# Nanobody variants against an HTH arsR-type domain-containing protein from Propionibacteriales

Target, HTH arsR-type domain-containing protein: MPRIIRPDPVPPMSVTIATRVFASEVLVGLIRYYGQNPGSQTEAAAALDLTTQLVSSNTRLLIDAGVVVEQEKGSGRRGGKYAVDKQRVRELADALLRYSLGE

Binder, starting nanobody: QVQLVESGGGLVQAGGSLRLSCAASGIVSSINAMGWYRQAPGKERELVAGIFIRTGHTYYADSVKGRFTISRDNAKNTVYLQMNSLKPEDTAVYYCAAEVIRPPWRNYWGQGTQVTVSS

Co-folded model of the target and the binder:
């Protein structure tokens, strides 16, 4: 596939990141789950009827993109509580929408 | 308009380190994010690392996590990419990019700096 067929310029940085974050039903489902129910990966797996392996790999992707954050260990909860940075989610979703619509 | 000036590229042995700098000037208040892409011969330009200016959120490609660190000097509108444990596959032209969200929404690019990692 020649690279000259691909649109130039490269999409805005936020759009590229958004395409990874929102790439699957599992990813979107985990964002929704952790947004409503901050908690462990095991709790998410049980609630969504997913394997712990699938939840672990997708949660890592969301952490890497800054969408999911692990709660501070000094807060009285031990590691393994995951929550959503809602502002980050809105930034990425807005980027995807605006770019897709030619705005 | 935004102008980006990169520095810090060069030739280094595998396992070595380099630090890239990118200074932004012009209408910098419209910059949402800054970072680096890279392009090796025959490959597409790929996002390597980014930092969102207002929030400080960072992003790293899987291939560079744990080895590269992006940071920002708020006072100078400058971002840095510290590249450690360099590998031959990191060889590429590295482009500083600034995402500007005012119309037309696009990246602005530096001229590129060559990074070559010899085995």
């Amino acid at each position: 596939m020649p690279r000259i067929i691909r649109p130039d310029p490269v999409p805005p940085m936020s759009v590229t990141i958004a395409t990874r974050v929102f790439a699957s039903e599992v990813l979107v489902g985990l964002i929704r789950y952790y947004g409503q129910n901050p908690g462990s990966q095991t709790e998410a797996a049980a609630a969504l009827d997913l394997t712990t392996q699938l939840v672990s790999s997708n949660t890592r992707l969301l952490i890497d993109a800054g969408v999911v954050v692990e709660q501070e260990k000094g807060s009285g909860r031990r590691g393994g509580k995951y929550a959503v940075d809602k502002q980050r989610v809105r930034e990425l979703a807005d980027a995807l929408l605006r770019y897709s619509l030619g705005e | 308009q935004v102008q980006l000036v990169e520095s810090g590229g060069g030739l280094v042995q595998a396992g070595g380190s380099l630090r890239l700098s990118c200074a932004a000037s012009g209408i910098v208040s419209s910059i949402n994010a800054m970072g680096w892409y890279r392009q090796a011969p025959g490959k597409e330009r790929e996002l390597v690392a980014g930092i969102f200016i207002r929030t400080g959120h960072t992003y790293y490609a899987d291939s560079v996590k744990g080895r590269f660190t992006i940071s920002r000097d708020n006072a100078k509108n400058t971002v840095y990419l510290q590249m450690n444990s360099l590998k031959p596959e990191d060889t590429a032209v590295y482009y500083c990019a600034a995402e500007v969200i005012r119309p037309p929404w696009r990246n602005y690019w530096g001229q590129g700096t060559q990074v070559t990692v010899s085995s």

Every structure and binding effect described here is computed by a structural model, not measured; the effects are likely but unverified. Residues are numbered sequentially along each chain as shown.

## The centre of CDR2 and the tip of CDR3

The variant with phenylalanine 52 to tyrosine and proline 104 to lysine should, by prediction, bind the target more avidly than the starting design. In CDR2, the binder's Phe52 packs against target Ile17 and Arg88. Tyr52 instead packs against target Met13 and Arg88 and hydrogen-bonds to target Ser14 and Arg88. At the tip of CDR3, Pro104 has no steady contact, whereas Lys104 lies against target Glu103. The likely benefit at position 52 is that tyrosine keeps an aromatic ring while adding a polar group. The two substitutions are not separated, and both are carried forward.

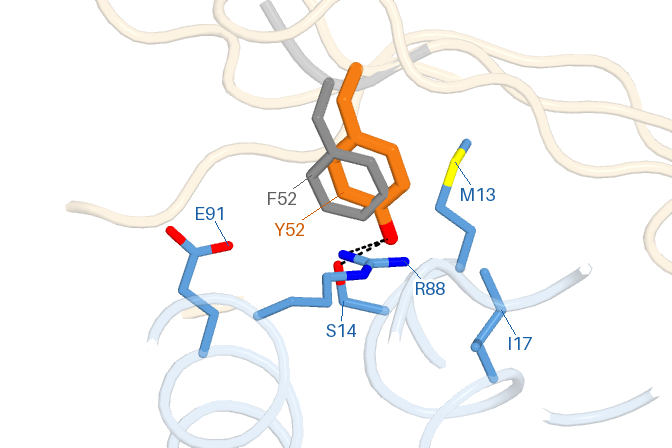
Close-up of phenylalanine 52 to tyrosine, with the old side chain in gray, the new one in orange and target residues Met13, Ser14, Ile17, Arg88 and Glu91 in blue. Each close-up shows one of several predicted models, with close polar atoms joined by dashes; the text follows the consensus of the predictions, so the two can differ.

Computed scoring of alanine 33 to methionine, proline 103 to tyrosine and asparagine 107 to phenylalanine against the target places this variant below the best design so far. In CDR1, Met33 keeps the packing of Ala33 on target Met13 and adds Ile17. In CDR3, residue 103 makes only slight contact before and after. The clearer loss is at the base of CDR3, where the Asn107 side chain hydrogen-bonds to the backbone of target Val10 and Pro11. Phe107 retains only the packing on target Pro12, probably because its side chain is nonpolar. The binder's Tyr52 also exchanges its hydrogen bonds to target Ser14 and Arg88 for one to Glu91. The substitutions are not kept.

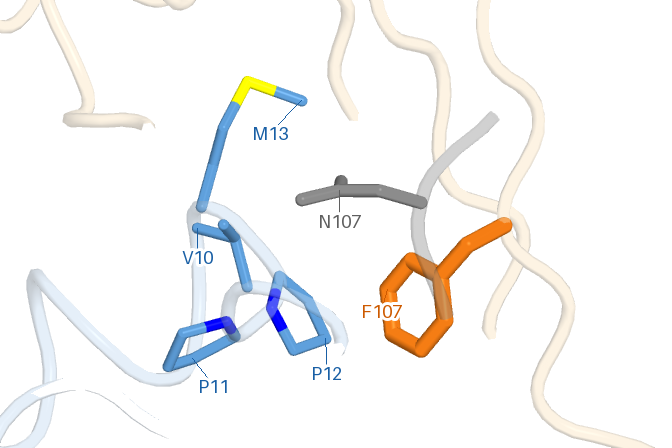
Close-up of asparagine 107 to phenylalanine beside target residues Val10, Pro11, Pro12 and Met13.

## CDR3 against the target's C-terminal helix

Predicted binding strength for the variant with isoleucine 51 to tryptophan, isoleucine 101 to tryptophan and tryptophan 105 to arginine seems lower than for the best design so far. Residue 51, in CDR2, has no substantial contact in either form. In CDR3, Ile101 hydrogen-bonds through its backbone to target Arg98; Trp101 packs on target Glu91 instead. Trp105 packs on target Pro12, Ser14, Ala95 and Arg98. Arg105 keeps Pro12 and Ala95 and gains a salt bridge to Asp94, but loses the packing on Arg98 and a backbone pairing with Glu103. Placing a positive charge near Arg98 may be part of the cost. The previous design remains the reference.

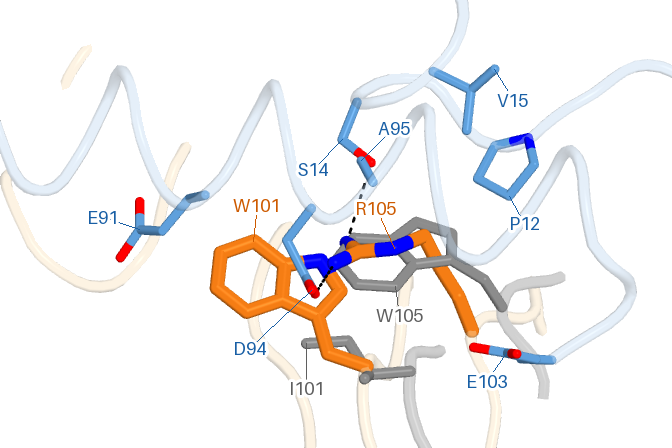
Close-up of tryptophan 105 to arginine and isoleucine 101 to tryptophan, with target residues Pro12, Ser14, Val15, Glu91, Asp94, Ala95 and Glu103.

The computed entry for asparagine 32 to tryptophan, glutamate 99 to tyrosine and isoleucine 101 to phenylalanine lists the effect on binding as strongly unfavorable. Before the change, the binder's Glu99, in CDR3, packs on target Pro12 and Ser14 and hydrogen-bonds to the Ser14 side chain and to the backbone of Met13 and Ser14. Asn32 only grazes Ser14, and Ile101 makes its backbone bond to Arg98. The model finds no reliable placement for the variant, so new contacts cannot be compared. Loss of the acidic group at position 99 is a plausible contributor, though the three substitutions are not separated. None is carried forward.

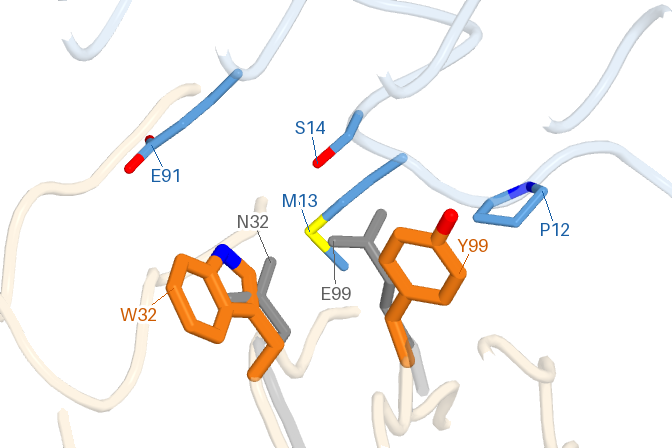
Close-up of glutamate 99 to tyrosine and asparagine 32 to tryptophan, laid onto the earlier design's pose, with target residues Pro12, Met13, Ser14 and Glu91.

The variant with isoleucine 53 to leucine, isoleucine 101 to proline and arginine 102 to glutamate should, by prediction, bind the target more avidly than the best design so far. Residue 53, in CDR2, has no steady contact before or after. Pro101 preserves the backbone hydrogen bond to target Arg98. Arg102 touches nothing steadily, but Glu102 forms a salt bridge with target Arg98, a pairing of opposite charges that may account for some of the gain. The backbone of Pro103 also gains a hydrogen bond to Arg98, while Trp105 trades its backbone pairing with Glu103 for a hydrogen bond to Asp94. All three substitutions are carried forward.

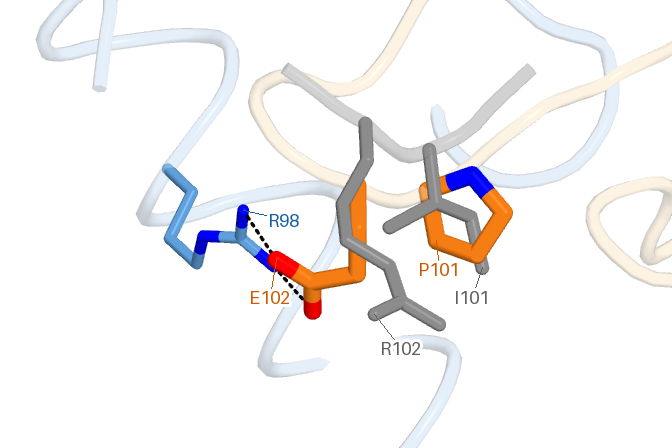
Close-up of isoleucine 101 to proline and arginine 102 to glutamate, with target residue Arg98.

Computed scoring of glutamate 99 to histidine and proline 103 to tryptophan against the target places this variant far below the best design so far. Glu99 brings the same packing and hydrogen bonds at target Pro12, Met13 and Ser14 as before, and Pro103 contributes its backbone bond to Arg98. With both residues replaced, the modelled complex is again too uncertain to show what takes their place. Histidine does not supply glutamate's negative charge, which may matter here, but the effect of Trp103 cannot be excluded. The best design so far is unchanged.

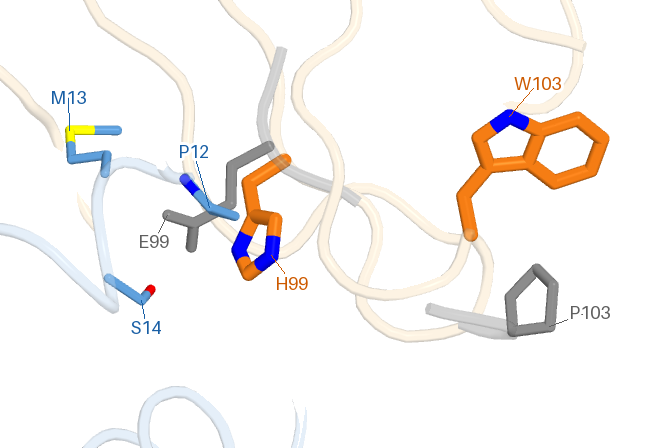
Close-up of glutamate 99 to histidine and proline 103 to tryptophan, with target residues Pro12, Met13 and Ser14.

## CDR1 and CDR2 beside the CDR3 contacts

Predicted binding strength for the variant with asparagine 32 to aspartate, arginine 54 to tryptophan and lysine 104 to leucine seems much lower than for the best design so far. In CDR1, Asn32 hydrogen-bonds to target Glu91; Asp32 has no steady contact. In CDR2, Arg54 forms a salt bridge with target Asp85 and packs on Gln87, and Trp54 does neither. Leu104 still packs on target Glu103 but loses the side-chain hydrogen bond to the backbone of Gly102. A likely factor is charge: aspartate would face an acidic Glu91, and tryptophan cannot pair with Asp85. The substitutions are dropped.

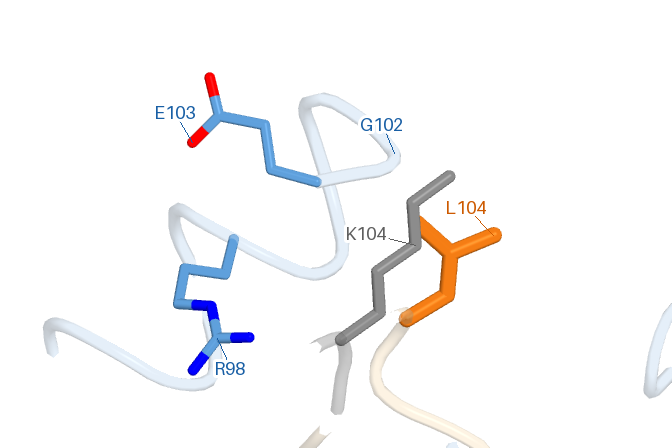
Close-up of lysine 104 to leucine, with target residues Arg98, Gly102 and Glu103.

The computed entry for asparagine 32 to lysine, tyrosine 52 to histidine and tryptophan 105 to asparagine lists the effect on binding as strongly unfavorable. Lys32 has little contact with target Glu91, and the hydrogen bond of Asn32 is gone. His52 still packs on target Arg88 and reaches Glu91, but gives up packing on Met13 and Ile17 and the hydrogen bonds to Ser14 and Arg88. Trp105 packs on target Pro12, Ser14, Glu91, Ala95 and Arg98; Asn105 retains Pro12 alone. A small polar side chain probably fills this partly nonpolar site poorly. The reference design stays in place.

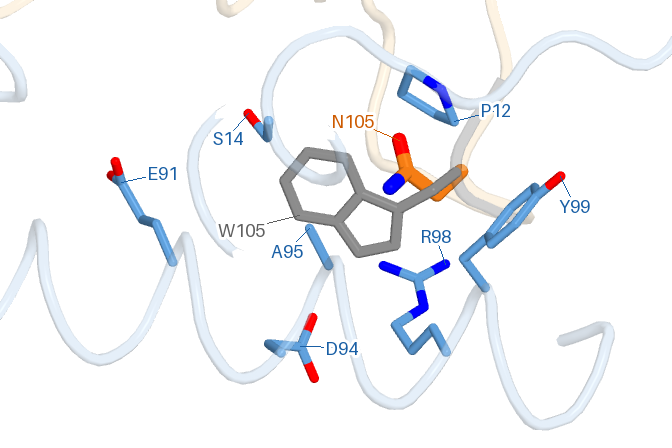
Close-up of tryptophan 105 to asparagine, with target residues Pro12, Ser14, Glu91, Asp94, Ala95, Arg98 and Tyr99.

The variant with threonine 55 to serine, histidine 57 to isoleucine and tryptophan 105 to isoleucine should, by prediction, bind the target more avidly than the best design so far. Residue 55, in CDR2, contributes little in either form. His57 hydrogen-bonds to the backbone of target Asp64 and Gly66, while Ile57 packs on Arg88 instead. Ile105 keeps the packing on target Pro12, Ala95 and Arg98, adds Tyr99 and restores the backbone pairing with Glu103, though it gives up Ser14, Glu91 and Asp94. Isoleucine may suit this site because it is nonpolar yet still bulky. The gain cannot be assigned to one substitution; all three are carried forward.

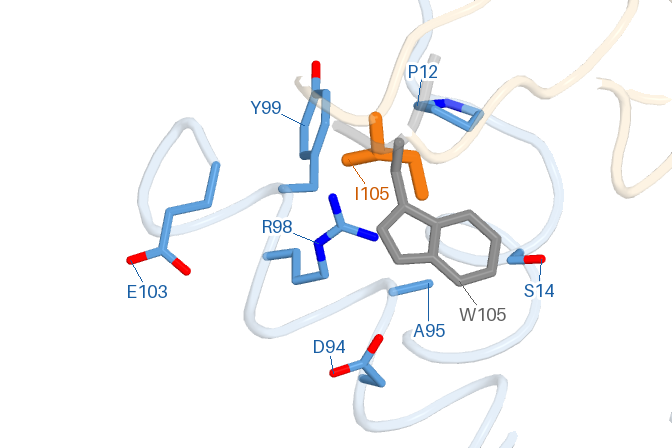
Close-up of tryptophan 105 to isoleucine, with target residues Pro12, Ser14, Asp94, Ala95, Arg98, Tyr99 and Glu103.

Computed scoring of alanine 33 to proline, isoleucine 57 to proline and isoleucine 105 to alanine against the target places this variant far below the best design so far. Pro33 still packs on target Met13, and Pro57 still packs on Arg88. Ala105, however, keeps only Pro12, losing Ala95, Arg98, Tyr99 and the backbone pairing with Glu103. Its small side chain probably leaves much of the site uncovered. Elsewhere, the binder's Tyr37 loses hydrogen bonds to the backbone of target Pro11 and Met13. The three substitutions are not kept.

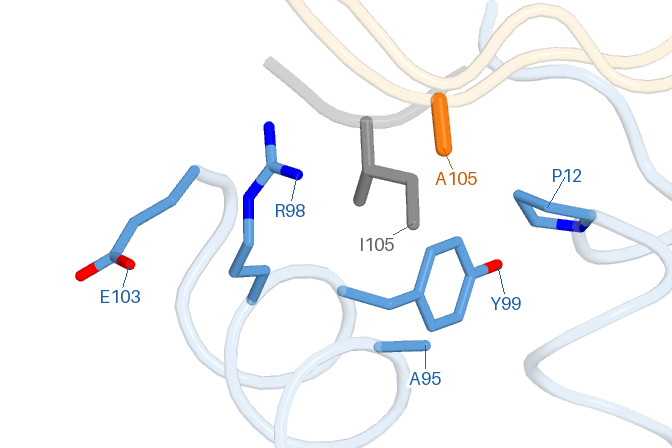
Close-up of isoleucine 105 to alanine, with target residues Pro12, Ala95, Arg98, Tyr99 and Glu103.

## The acidic anchor and the edges of the interface

Predicted binding strength for the variant with glutamate 99 to methionine and proline 101 to valine seems much lower than for the best design so far. Met99 packs on target Met13, Ser14 and Ile17, but the hydrogen bonds made by Glu99 to Met13 and Ser14 disappear, as expected for a nonpolar side chain. The backbone bond from residue 101 moves from target Arg98 to Arg88. The binder also sits differently on the target, so the loss cannot be pinned to either position. The earlier design is retained.

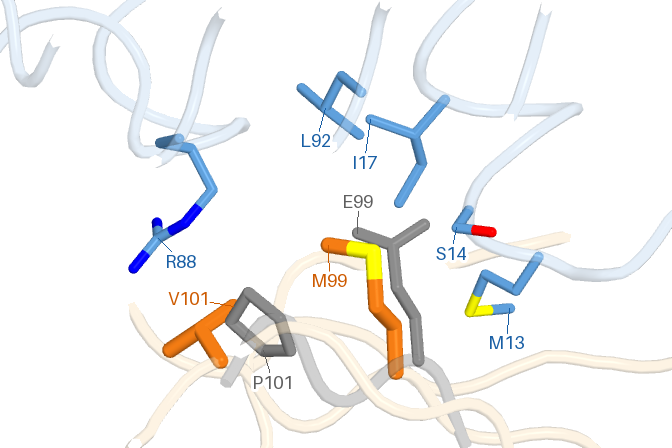
Close-up of glutamate 99 to methionine and proline 101 to valine, with the old binder laid onto the new pose and target residues Met13, Ser14, Ile17, Arg88 and Leu92.

The computed entry for asparagine 32 to arginine and lysine 104 to tyrosine lists the effect on binding as essentially null. Arg32 exchanges a hydrogen bond with target Glu91 for packing against it, a contact that opposite charges should favor. Tyr104 has weaker contact than Lys104, which packs on target Gly102 and Glu103. Some framework packing on Val10 and Ile17 is also lost, so the contacts alone do not explain the even result. The best design so far is left as it was.

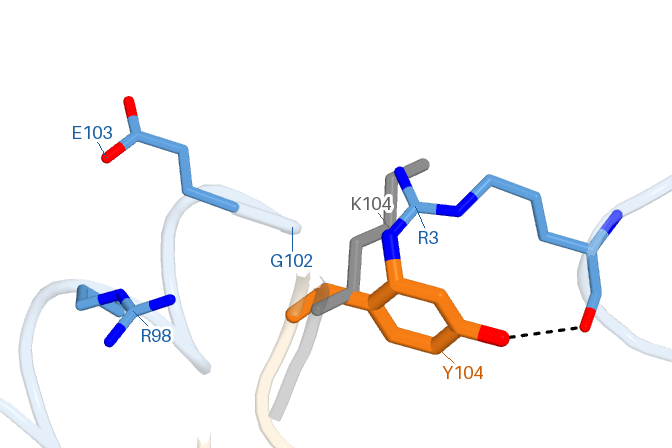
Close-up of lysine 104 to tyrosine, with target residues Arg3, Arg98, Gly102 and Glu103.

The variant with tyrosine 59 to threonine, proline 103 to serine and lysine 104 to methionine should, by prediction, bind the target less avidly than the best design so far. In CDR2, Tyr59 packs on target Ile17 and Ala65 and hydrogen-bonds to Arg20; Thr59 packs on Met13 and Ile17 but loses the other two contacts. Ser103 lacks the backbone bond to Arg98. Met104 turns to target Pro12, Val15, Ala95 and Arg98, leaving Gly102 and Glu103. Threonine's smaller side chain may explain part of the loss at position 59. None of the substitutions is adopted.

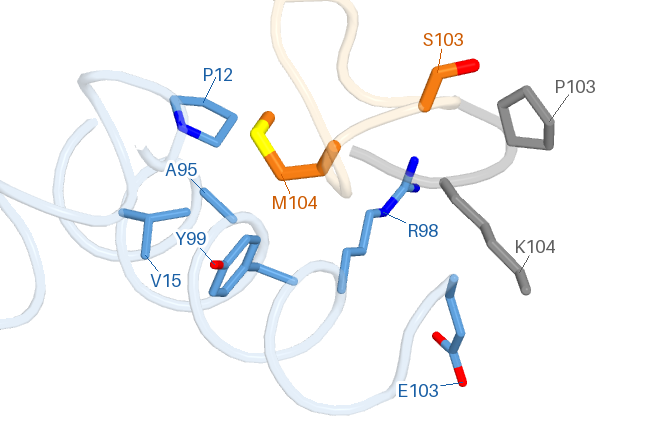
Close-up of lysine 104 to methionine and proline 103 to serine, with the old binder laid onto the new pose and target residues Pro12, Val15, Ala95, Arg98, Tyr99 and Glu103.

Computed scoring of tyrosine 52 to histidine, isoleucine 57 to leucine and arginine 106 to proline against the target places this variant far below the best design so far. Tyr52 hydrogen-bonds to target Ser14 and packs on Ile17, Arg88 and Glu91; Ile57 packs on Arg88; Arg106 has only slight contact with Pro12. The model gives no dependable arrangement for the variant, so the contacts do not show which change matters most. The reference is unchanged.

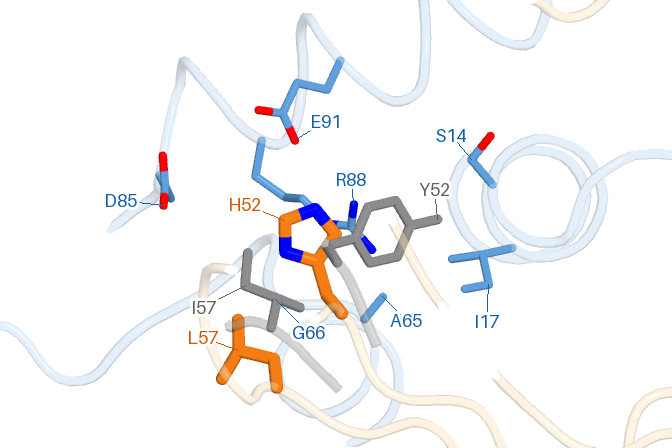
Close-up of tyrosine 52 to histidine and isoleucine 57 to leucine, with target residues Ser14, Ile17, Ala65, Gly66, Asp85, Arg88 and Glu91.

Predicted binding strength for the variant with asparagine 32 to serine, isoleucine 57 to leucine and asparagine 107 to aspartate seems lower than for the best design so far. Ser32 loses the hydrogen bond to target Glu91. Leu57 still packs on Arg88. Asp107 still packs on Pro12 but loses the side-chain hydrogen bonds to the backbone of Val10 and Pro11. Aspartate brings a negative charge and lacks asparagine's amide, a likely reason for the poorer match. The substitutions are set aside.

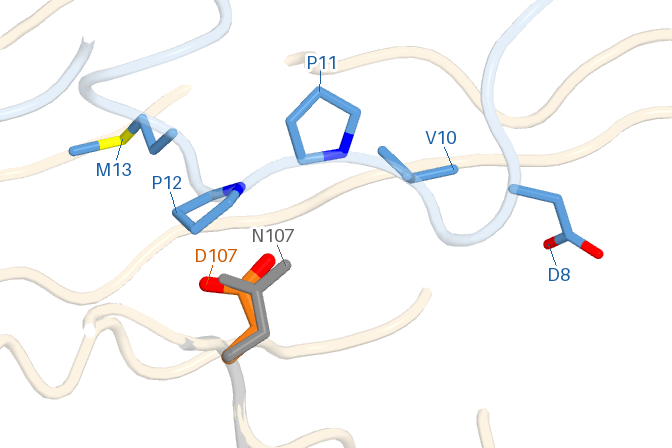
Close-up of asparagine 107 to aspartate, with target residues Asp8, Val10, Pro11, Pro12 and Met13.

The computed entry for methionine 34 to isoleucine, threonine 58 to lysine and glutamate 99 to asparagine lists the effect on binding as unfavorable. Residues 34 and 58 have only light contact, with target Met13 and Asp64 respectively, before and after. Asn99 barely reaches Pro12 and Ser14 and makes none of Glu99's hydrogen bonds. Asparagine is polar but shorter and uncharged, which may be why it cannot replace glutamate. The best design so far stands.

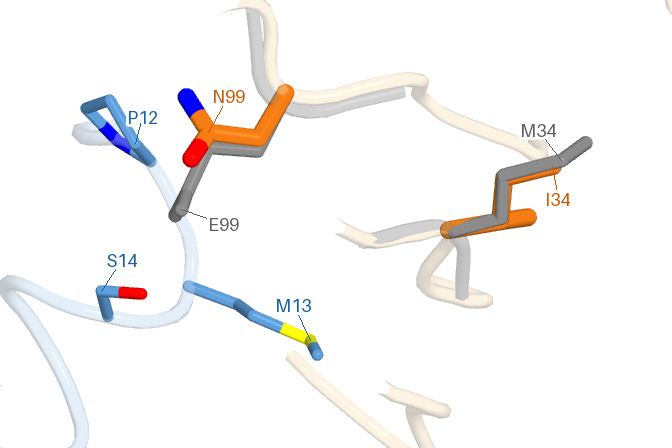
Close-up of glutamate 99 to asparagine and methionine 34 to isoleucine, with target residues Pro12, Met13 and Ser14.

## CDR2 and CDR3 together

The variant with tyrosine 52 to leucine and isoleucine 105 to glutamine should, by prediction, bind the target far less avidly than the best design so far. Leu52 has only faint contact with target Arg88 and Glu91, and the hydrogen bond to Ser14 is lost. Gln105 keeps Pro12 and the backbone pairing with Glu103 and gains a hydrogen bond to the backbone of Tyr99, but no longer packs on Ala95 or Arg98. Losing the aromatic, polar side chain at 52 and the nonpolar one at 105 probably both count. Neither change is kept.

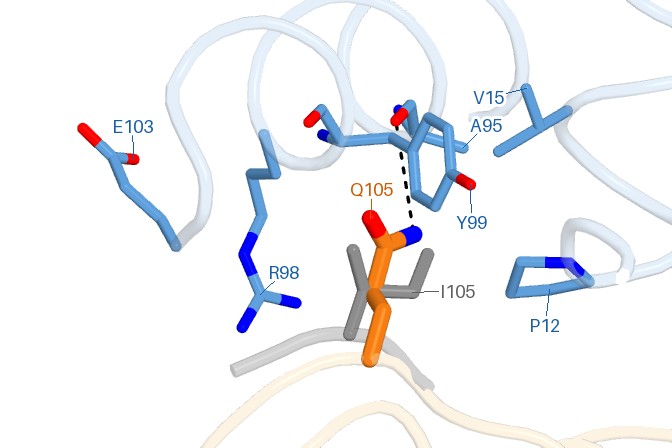
Close-up of isoleucine 105 to glutamine, with target residues Pro12, Val15, Ala95, Arg98, Tyr99 and Glu103.

Computed scoring of tyrosine 52 to leucine, isoleucine 105 to valine and asparagine 107 to alanine against the target places this variant far below the best design so far. Leu52 packs only on target Arg88. Val105 keeps Pro12, Arg98 and the backbone pairing with Glu103, but not Ala95 or Tyr99. Ala107 keeps Pro12 without the hydrogen bonds to Val10 and Pro11, since its side chain has no polar group. Shared losses again prevent a single assignment, and the substitutions are not carried forward.

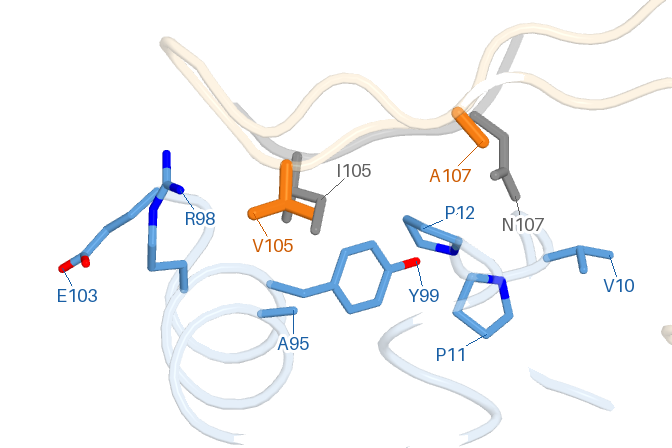
Close-up of isoleucine 105 to valine and asparagine 107 to alanine, with target residues Val10, Pro11, Pro12, Ala95, Arg98, Tyr99 and Glu103.

## The best design overall

The best design overall is the one that combines Tyr52, Leu53, Ser55, Ile57, Pro101, Glu102, Lys104 and Ile105. It is predicted to bind far better than the starting nanobody.

Binder, final nanobody: QVQLVESGGGLVQAGGSLRLSCAASGIVSSINAMGWYRQAPGKERELVAGIYLRSGITYYADSVKGRFTISRDNAKNTVYLQMNSLKPEDTAVYYCAAEVPEPKIRNYWGQGTQVTVSS

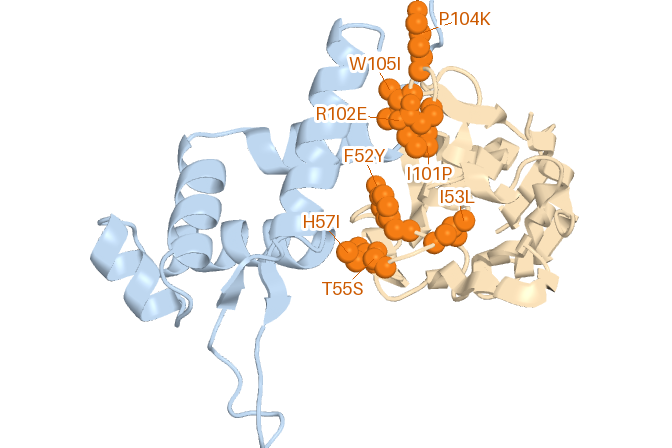
The whole final complex, with the target in pale blue, the binder in pale orange and the side chains that differ from the start as orange spheres.

## What this target wants from a binder

The predictions favor an acidic side chain at binder position 99, facing target Pro12, Met13 and Ser14. Tyrosine, histidine, methionine and asparagine there all accompany losses, though always alongside other substitutions. At 107, they favor asparagine, whose side chain bonds to the backbone of target Val10 and Pro11; phenylalanine, aspartate and alanine lose those bonds.

Position 52 appears to need a side chain both aromatic and polar, near target Ser14, Ile17 and Arg88. Tyrosine fits, while histidine and leucine appear only in weaker variants. Position 105 favors bulky nonpolar isoleucine against target Pro12, Ala95, Arg98 and Tyr99; small, polar or positively charged replacements are best avoided, and even valine appears in a much weaker combination.

Around target Arg98, the favored pattern is glutamate at 102, with proline at 101 and 103 accompanying the backbone bonds. Tyr59 is worth keeping for target Ile17, Ala65 and Arg20. Position 104 seems more tolerant, since tyrosine there, paired with Arg32, leaves predicted binding level. At 32, asparagine or arginine can engage target Glu91, while aspartate risks repulsion. Because the substitutions were never tested singly, these preferences remain provisional.